Side-chain replacements in a nanobody against a CheW-like domain-containing protein

This site on a CheW-like domain-containing protein from Pseudomonadota posed a problem of mixed chemistry. Acidic and basic side chains lay close together among leucine, isoleucine and valine, largely on strands, so a binder group approaching one partner also had to tolerate quite different neighbors.

Target sequence: MNDANRAAIAMQALILDLGGEIFAIDAAQVREILDEVPITQVPNARPFVDGLINVRGRVVPLADLRVAFGMTRTATDEDSRIVVIEIELGGESSIVAIYADRVYDVTDIETASIEEAPKVGMRWRSEYVRGISRRGESFVIIPNLERIFVEEGDLEPVPQKAEA

Starting nanobody sequence: EVQLVESGGRLVRTGGSLRLSCAASGRISSIRAMGWFRQAPGKEREVVAAISWNLDLTWHADFVKGRFTISRDNAKNTVYLQMNSLKPEDTAVYYCAASSHYSRDEENFGYWGQGTQVTVSS

Modelled complex:
Amino acid sequence: MNDANRAAIAMQALILDLGGEIFAIDAAQVREILDEVPITQVPNARPFVDGLINVRGRVVPLADLRVAFGMTRTATDEDSRIVVIEIELGGESSIVAIYADRVYDVTDIETASIEEAPKVGMRWRSEYVRGISRRGESFVIIPNLERIFVEEGDLEPVPQKAEA
Amino acid sequence: EVQLVESGGRLVRTGGSLRLSCAASGRISSIRAMGWFRQAPGKEREVVAAISWNLDLTWHADFVKGRFTISRDNAKNTVYLQMNSLKPEDTAVYYCAASSHYSRDEENFGYWGQGTQVTVSS
């Protein structure tokens, strides 16, 4: 019982480096790509959330996927970026930001090349990975952003969307 | 510092096609994104499409998806908007704009062209 074959031909993906691993996120979700910006610390925030950033007067939470994937956090440098994305949480659209050590480019990832993440030998929770695509001798990790934000971000479902 | 000049706007019939161009000059190295915006009479200006200057990242608003395509030619410092299957509701002044970082939001665009009129007739 697997639905390995999808009708879609490719996902247009933003390719980024995080903790020395290559990640791909859906380019359609990307609203902005920023250089480093000031982060306002929030007392008692979950480790996953670095703090709040100001995006043109809008308060946006900045998350660090390295926490969710058990990675070592290295210091930022001139290549570091903040990627502002739109994701669906609890049936509602939310604007959040994620940290990236570097943003490489945009490429098409063929849906047929996406495999389930191996469950054995992984240092991260398999439910946080939507799929993996082979790229030469390395892999591109496709994170399950909604799952990660719900689990690590302590986000509560929005009842109004459930009414529809 | 950065100057943007649009061209290509004109009268076309419903179902027709048109290509807009926007040439950038001046301090090009400060540009990280370009966008096309439009404003119909009595309406607020709205984003049509955006493109990264240094990545292969593009975005199109839902109301033009499948009909309009943004593209760029960095050698000519020019962005284009290919407009197909035009409808009367596409009638507007179209503006080219530039930003120091990739964005889809009007507020992040600091440099603007003068606009070019597109009129779509029945």

All structures and binding effects here were computed, not measured, and remain predictions however plausible they seem. Numbering runs sequentially along each chain and follows no antibody scheme. At the start, the binder's CDR3 loop lay along target residues 28 to 34, its CDR2 near target Asp105 and Val106, and its CDR1 near target Arg81. Each candidate was made from the current lead, the best design up to that point.

The first candidate combined R32N, L57V and D105R. Binder Arg32 in CDR1 had been near target Arg81, and binder Leu57 in CDR2 had rested on target Val106. Binder Asp105 in CDR3 had formed a salt bridge with target Arg31, close to target Glu32. The mutant was expected to bind far less avidly than the current lead. It had no reliable placement on the target. An arginine facing target Arg31 may have been repelled, but the three effects could not be separated.

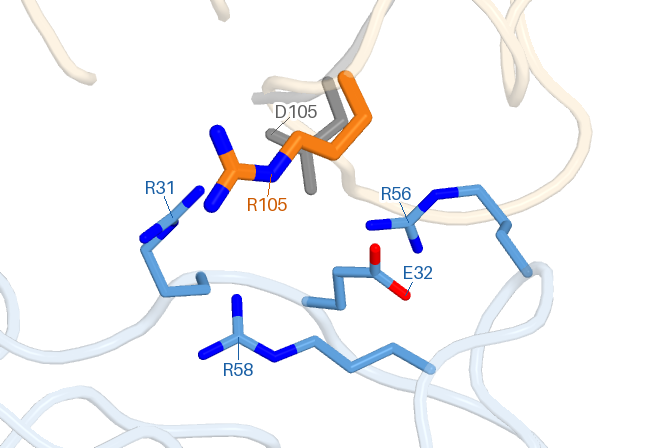
D105R overlaid on the earlier pose near target Arg31, Glu32, Arg56 and Arg58, with the old side chain gray, the new one orange and target residues blue. Each close-up shows one of several predicted models, with close polar atoms joined by dashes; only those that persist from model to model count as bonds in the text.

Candidate 2 carried D56S in CDR2, where the binder's aspartate had sat close to target Asp105. In the modelled complex, the variant bound more favorably than the current lead. Binder Ser56 made hydrogen bonds to target Asp105, including one through the backbone. Exchanging a repelled carboxylate for a small, neutral hydrogen-bond donor probably explained the gain, and D56S was carried forward.

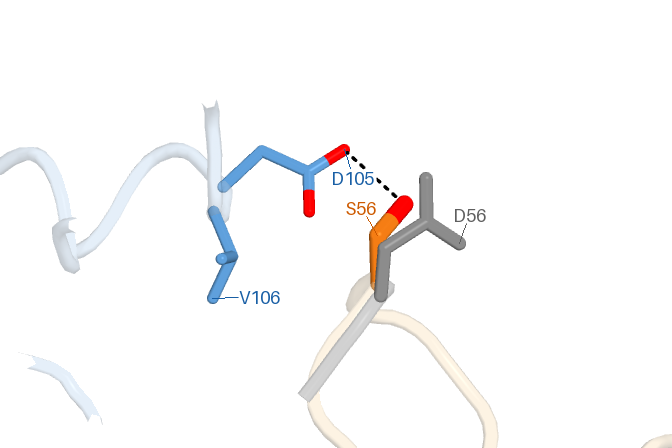
D56S beside target Asp105 and Val106.

Candidate 3 used D105E to lengthen the binder acid that had paired with target Arg31 near Glu32. Predicted binding after this replacement was reduced. The glutamate kept the salt bridge, no longer crowded target Glu32 and touched target Arg56, so the contacts did not explain the loss. Aspartate stayed.

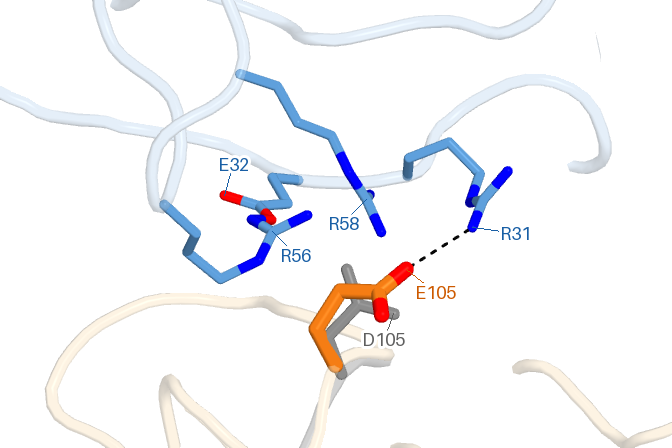
D105E among target Arg31, Glu32, Arg56 and Arg58.

Candidate 4 brought together S56T, L57I and Y102N. Binder Ser56 had hydrogen-bonded to target Asp105, and binder Leu57 had touched target Val106. In CDR3, Tyr102 had lain against target Val30 and Ile33, bonding backbone to backbone with the latter. Introduced together, the replacements were predicted to impair binding severely. No dependable bound arrangement emerged. Losing an aromatic ring from a nonpolar patch may have contributed, as may either CDR2 change.

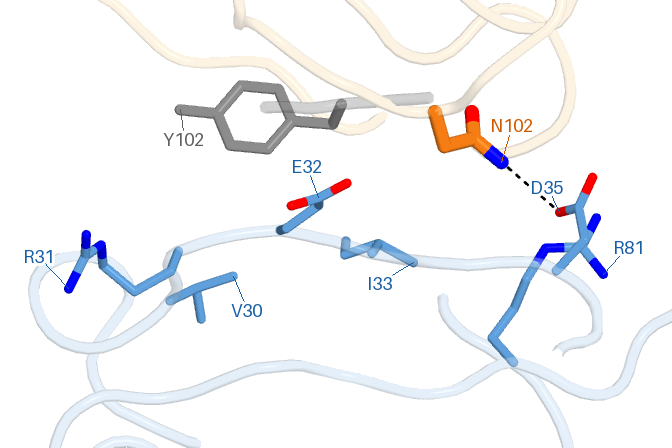
Y102N with target Val30 through Ile33, Asp35 and Arg81.

Candidate 5 made the single replacement S103K at a CDR3 serine that had nestled against target Glu32. Relative to the current lead, it made the computed interaction much weaker, and the binder's position became uncertain. Although lysine complements glutamate in charge, it was probably too long for this spot, and neighboring target Arg31 may have repelled it.

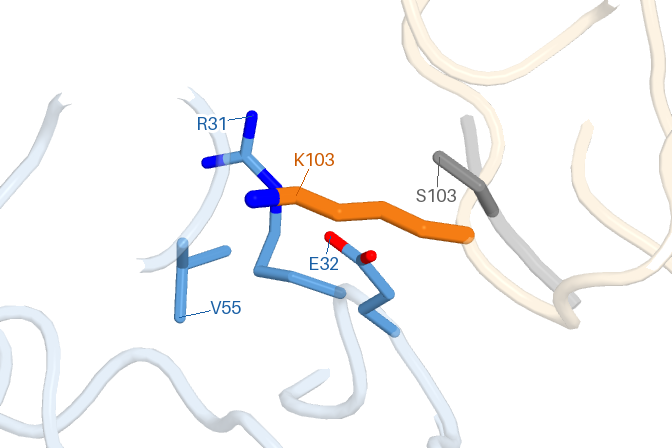
S103K overlaid on the earlier pose near target Arg31, Glu32 and Val55.

Candidate 6 altered CDR3 with H101Y, Y102W and N108Y. Binder His101 had touched target Leu34, binder Tyr102 had covered target Val30 and Ile33, and binder Asn108 had hydrogen-bonded to target Glu32 while leaning on Arg56. This mutant was expected to bind more avidly than the current lead. Tyr101 reached target Leu34 and Asp35, Trp102 met target Glu32 and Ile33 with the backbone bond intact, and Tyr108 spread over target Glu32, Leu34 and Arg56. Binder Ser103 gained a hydrogen bond to target Glu32, while binder Arg104 stopped packing against target Arg31. Broader aromatic coverage may have helped, though no single ring could be credited. All three replacements were kept.

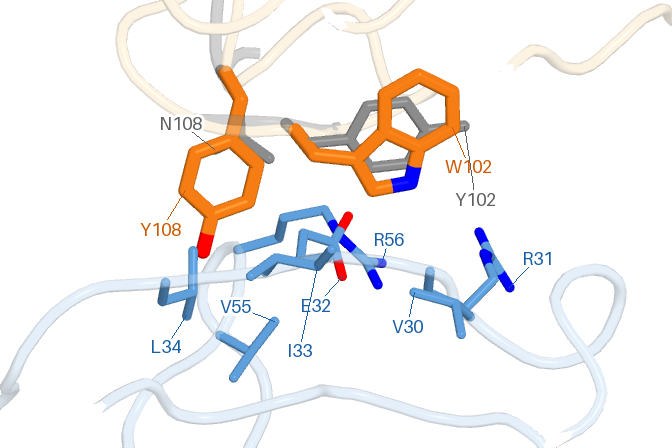
Y102W and N108Y against target Val30 through Leu34, Val55 and Arg56.

Candidate 7 carried R32F in CDR1. By then the binder's arginine had a salt bridge to target Asp35, while remaining near target Arg81. In the modelled complex, the variant bound far less favorably than the current lead. Phenylalanine found no lasting contact. A bulky nonpolar ring may have suited this charged neighborhood or the loop poorly, and the lost salt bridge was not necessarily the cause.

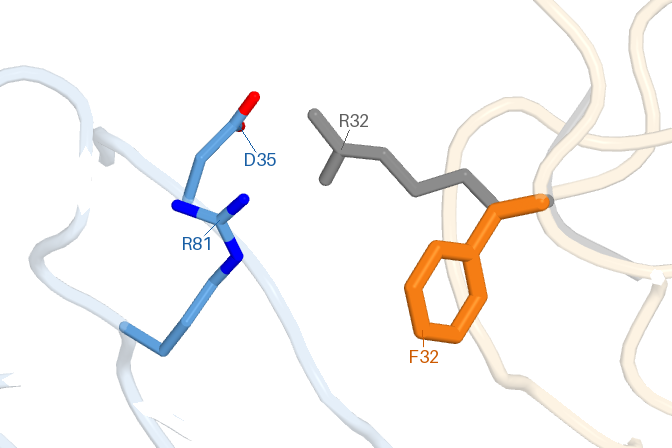
R32F near target Asp35 and Arg81.

Candidate 8 combined L57F, S103Y and Y108Q. On the target, the leucine had touched Val106, the serine had bonded to Glu32, and the tyrosine had covered Glu32, Leu34 and Arg56. Predicted binding after these replacements was sharply reduced. The complex was too uncertain to show new contacts, but rings at binder positions 57 and 103 could have overfilled the available space.

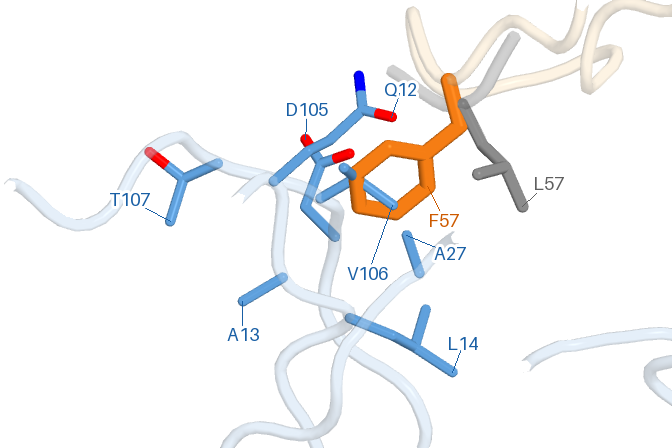
L57F overlaid on the earlier pose, with target residues including Leu14, Ala27 and Val106.

Candidate 9 spanned all three loops with R32E, L55Y and Y108F. Binder Arg32 had paired with target Asp35, binder Leu55 had touched target Val103, and binder Tyr108 had lain over target Glu32, Leu34 and Arg56. Introduced together, they had essentially no effect on predicted binding, and the current lead stayed. Binder Glu32 made no persistent contact. Tyr55 touched target Ile33 and Val103, hydrogen-bonded to target Arg81 and paired backbones with target Val106, while Phe108 added target Val55 to that position's contacts. Elsewhere, binder Leu57 reached target Ala27, Trp102 bonded to the backbone of target Val30, and Arg104 formed a salt bridge with target Glu86. Binder Asp105 lost its packing and salt bridge with target Arg56. Gains and losses may have cancelled, and the Arg32 salt bridge appeared dispensable in this setting.

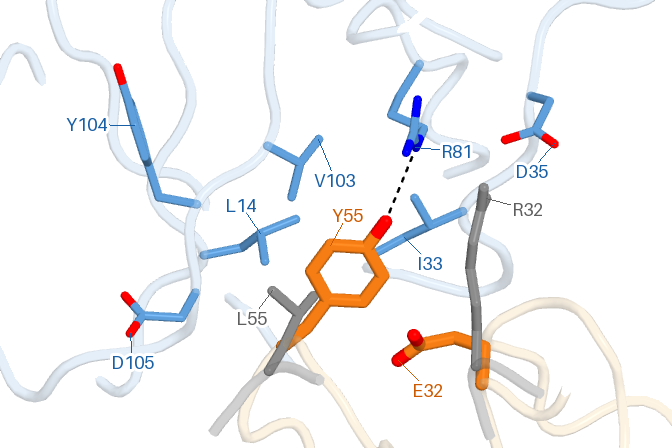
L55Y and R32E with target residues including Ile33, Asp35, Arg81 and Val103.

Candidate 10 carried S56D, Y101G and W102D. On the target, the serine had bonded to Asp105, the tyrosine had touched Leu34 and Asp35, and the tryptophan had met Glu32 and Ile33. Relative to the current lead, the set made the computed interaction far weaker, with no trustworthy binding geometry. Removing two rings while placing acids near target Asp105 and Glu32 probably combined lost packing with repulsion.

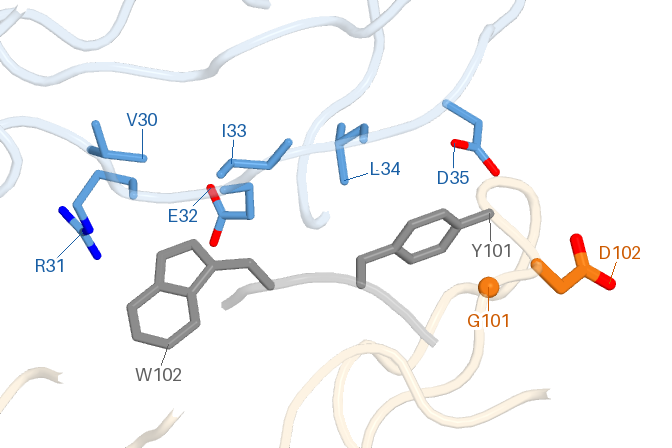
W102D and Y101G overlaid on the earlier pose along target Val30 through Asp35.

Candidate 11 joined S56Y, L57F and Y101R. The outgoing residues had contacted target Asp105, Val106, and the Leu34 and Asp35 pair, respectively. The mutant was expected to bind much less avidly than the current lead. It could not be placed with confidence. Adjacent rings may have crowded CDR2, and arginine may have been a poor partner for target Leu34.

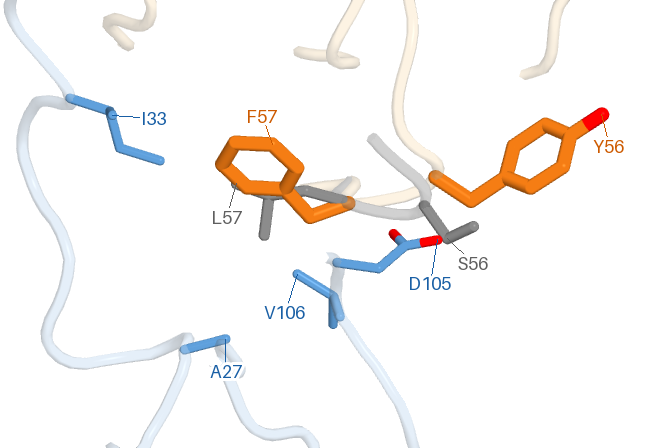
L57F and S56Y overlaid on the earlier pose near target Ala27, Ile33, Asp105 and Val106.

Candidate 12 made the replacements Y101G, W102R and Y108L, at CDR3 rings that together had covered target Glu32 through Asp35 and Arg56. In the modelled complex, the variant bound far less favorably than the current lead. Its contacts were unresolved. Losing so much aromatic surface at once was a plausible cause, though each position's share was unknown.

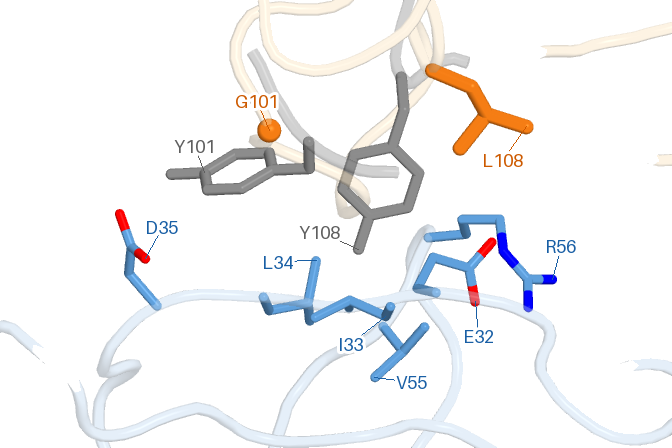
Y108L and Y101G overlaid on the earlier pose near target Glu32 through Asp35, Val55 and Arg56.

Candidate 13 combined L55Y, T58Y and Y108Q. In CDR2, Leu55 had rested on target Val103 and Thr58 had only grazed target Gln12, while binder Tyr108 had covered target Glu32, Leu34 and Arg56. Predicted binding afterward was greatly reduced, and no clear interface remained to inspect. Because Tyr55 had been tolerated in candidate 9, suspicion fell more on the other two replacements or on the combination.

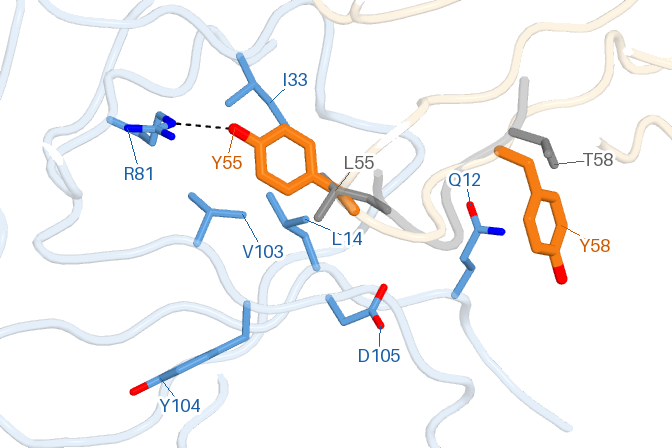
L55Y and T58Y with target residues including Gln12, Ile33, Arg81 and Val103.

Candidate 14 carried L57I alone, exchanging the binder leucine on target Val106 for its isomer. Introduced into the current lead, it was predicted to impair binding severely. The model gave no assured position for the binder. Since size and hydrophobicity hardly changed, shape was the likely issue: isoleucine branches nearer the backbone and may have distorted the fit of CDR2. Losing Leu57 might therefore have been enough to undermine the earlier combinations that replaced it.

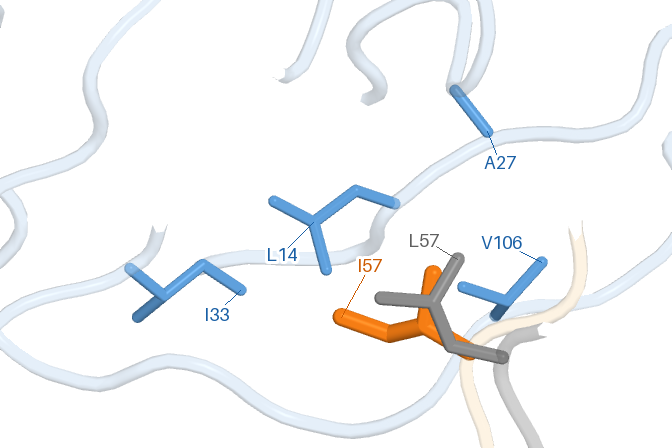
L57I among target Leu14, Ala27, Ile33 and Val106.

Candidate 15 brought together L57Y, Y101R and S103G. On the target, the leucine had touched Val106, the tyrosine Leu34 and Asp35, and the serine Glu32. Relative to the current lead, these made the computed interaction much weaker, leaving the bound arrangement in doubt. The result fit a preference for leucine at binder position 57, although the lost ring and serine hydroxyl in CDR3 could also have mattered.

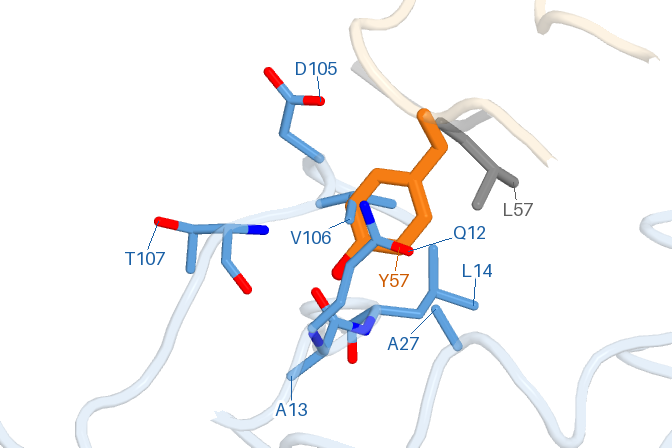
L57Y overlaid on the earlier pose, with target residues including Leu14, Ala27 and Val106.

Candidate 16 altered CDR3 with S100G, W102Y and Y108A. Binder Ser100 had made no lasting contact, Trp102 had met target Glu32 and Ile33, and Tyr108 had covered target Glu32, Leu34 and Arg56. The mutant was expected to bind more avidly than the current lead. Gly100 likewise had no steady partner, Tyr102 lay along target Val30 through Ile33 with the backbone bond preserved, and Ala108 touched only target Arg56. Binder Tyr101 traded its contact with target Asp35 for a hydrogen bond to target Arg56, and binder Arg104 gained a backbone bond with target Arg31. Smaller residues may have let the loop settle better along the strand, but their effects were not isolated. All three replacements were kept.

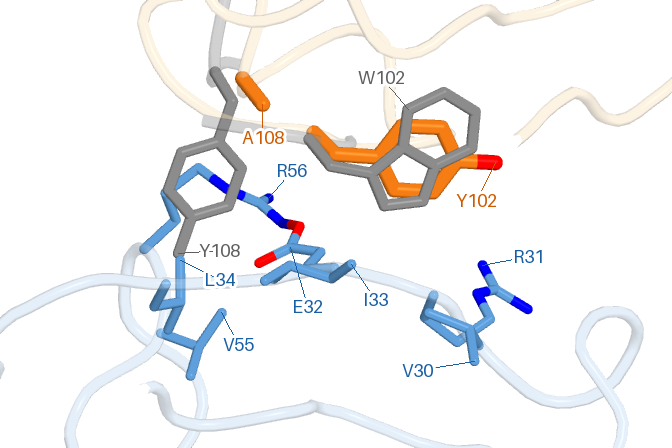
W102Y and Y108A against target Val30 through Leu34, Val55 and Arg56.

Candidate 16 was the best design overall and was predicted to bind far better than the start. Its net replacements were D56S, S100G, H101Y and N108A, with position 102 back at tyrosine.

Final nanobody sequence: EVQLVESGGRLVRTGGSLRLSCAASGRISSIRAMGWFRQAPGKEREVVAAISWNLSLTWHADFVKGRFTISRDNAKNTVYLQMNSLKPEDTAVYYCAASGYYSRDEEAFGYWGQGTQVTVSS

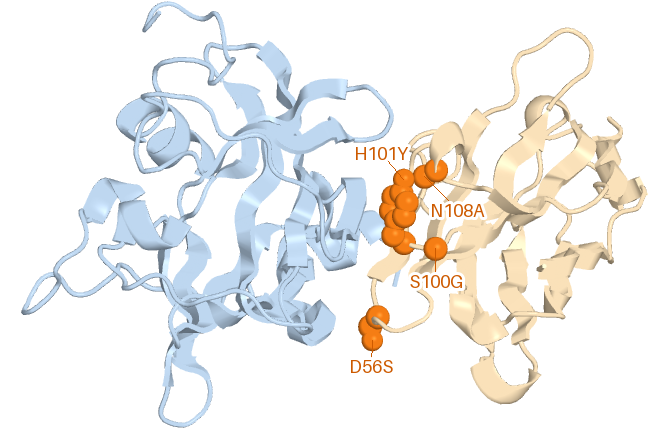
The whole final complex, with the target pale blue, the binder pale orange and side chains that differ from the start as orange spheres.

The predictions favored a binder whose CDR3 followed target Val30 through Leu34, with backbone hydrogen bonds from positions 102 and 104. The preferred side chains were tyrosine at 101, tyrosine or tryptophan at 102, and a small serine at 103 beside target Glu32. Binder Arg104, never varied, also bonded to the backbone of target Ala28 and Val30. Aspartate was favored over glutamate at binder position 105, and ended up paired with target Arg56. Position 108 accommodated a ring or alanine, depending on the accompanying replacements.

Outside CDR3, the predictions favored serine at 56 facing target Asp105, leucine specifically at 57 against target Val106, and arginine over phenylalanine at 32. They argued against an acid at 56, lysine at 103, combinations that stripped the rings from 101 or 102, and even a conservative replacement of Leu57.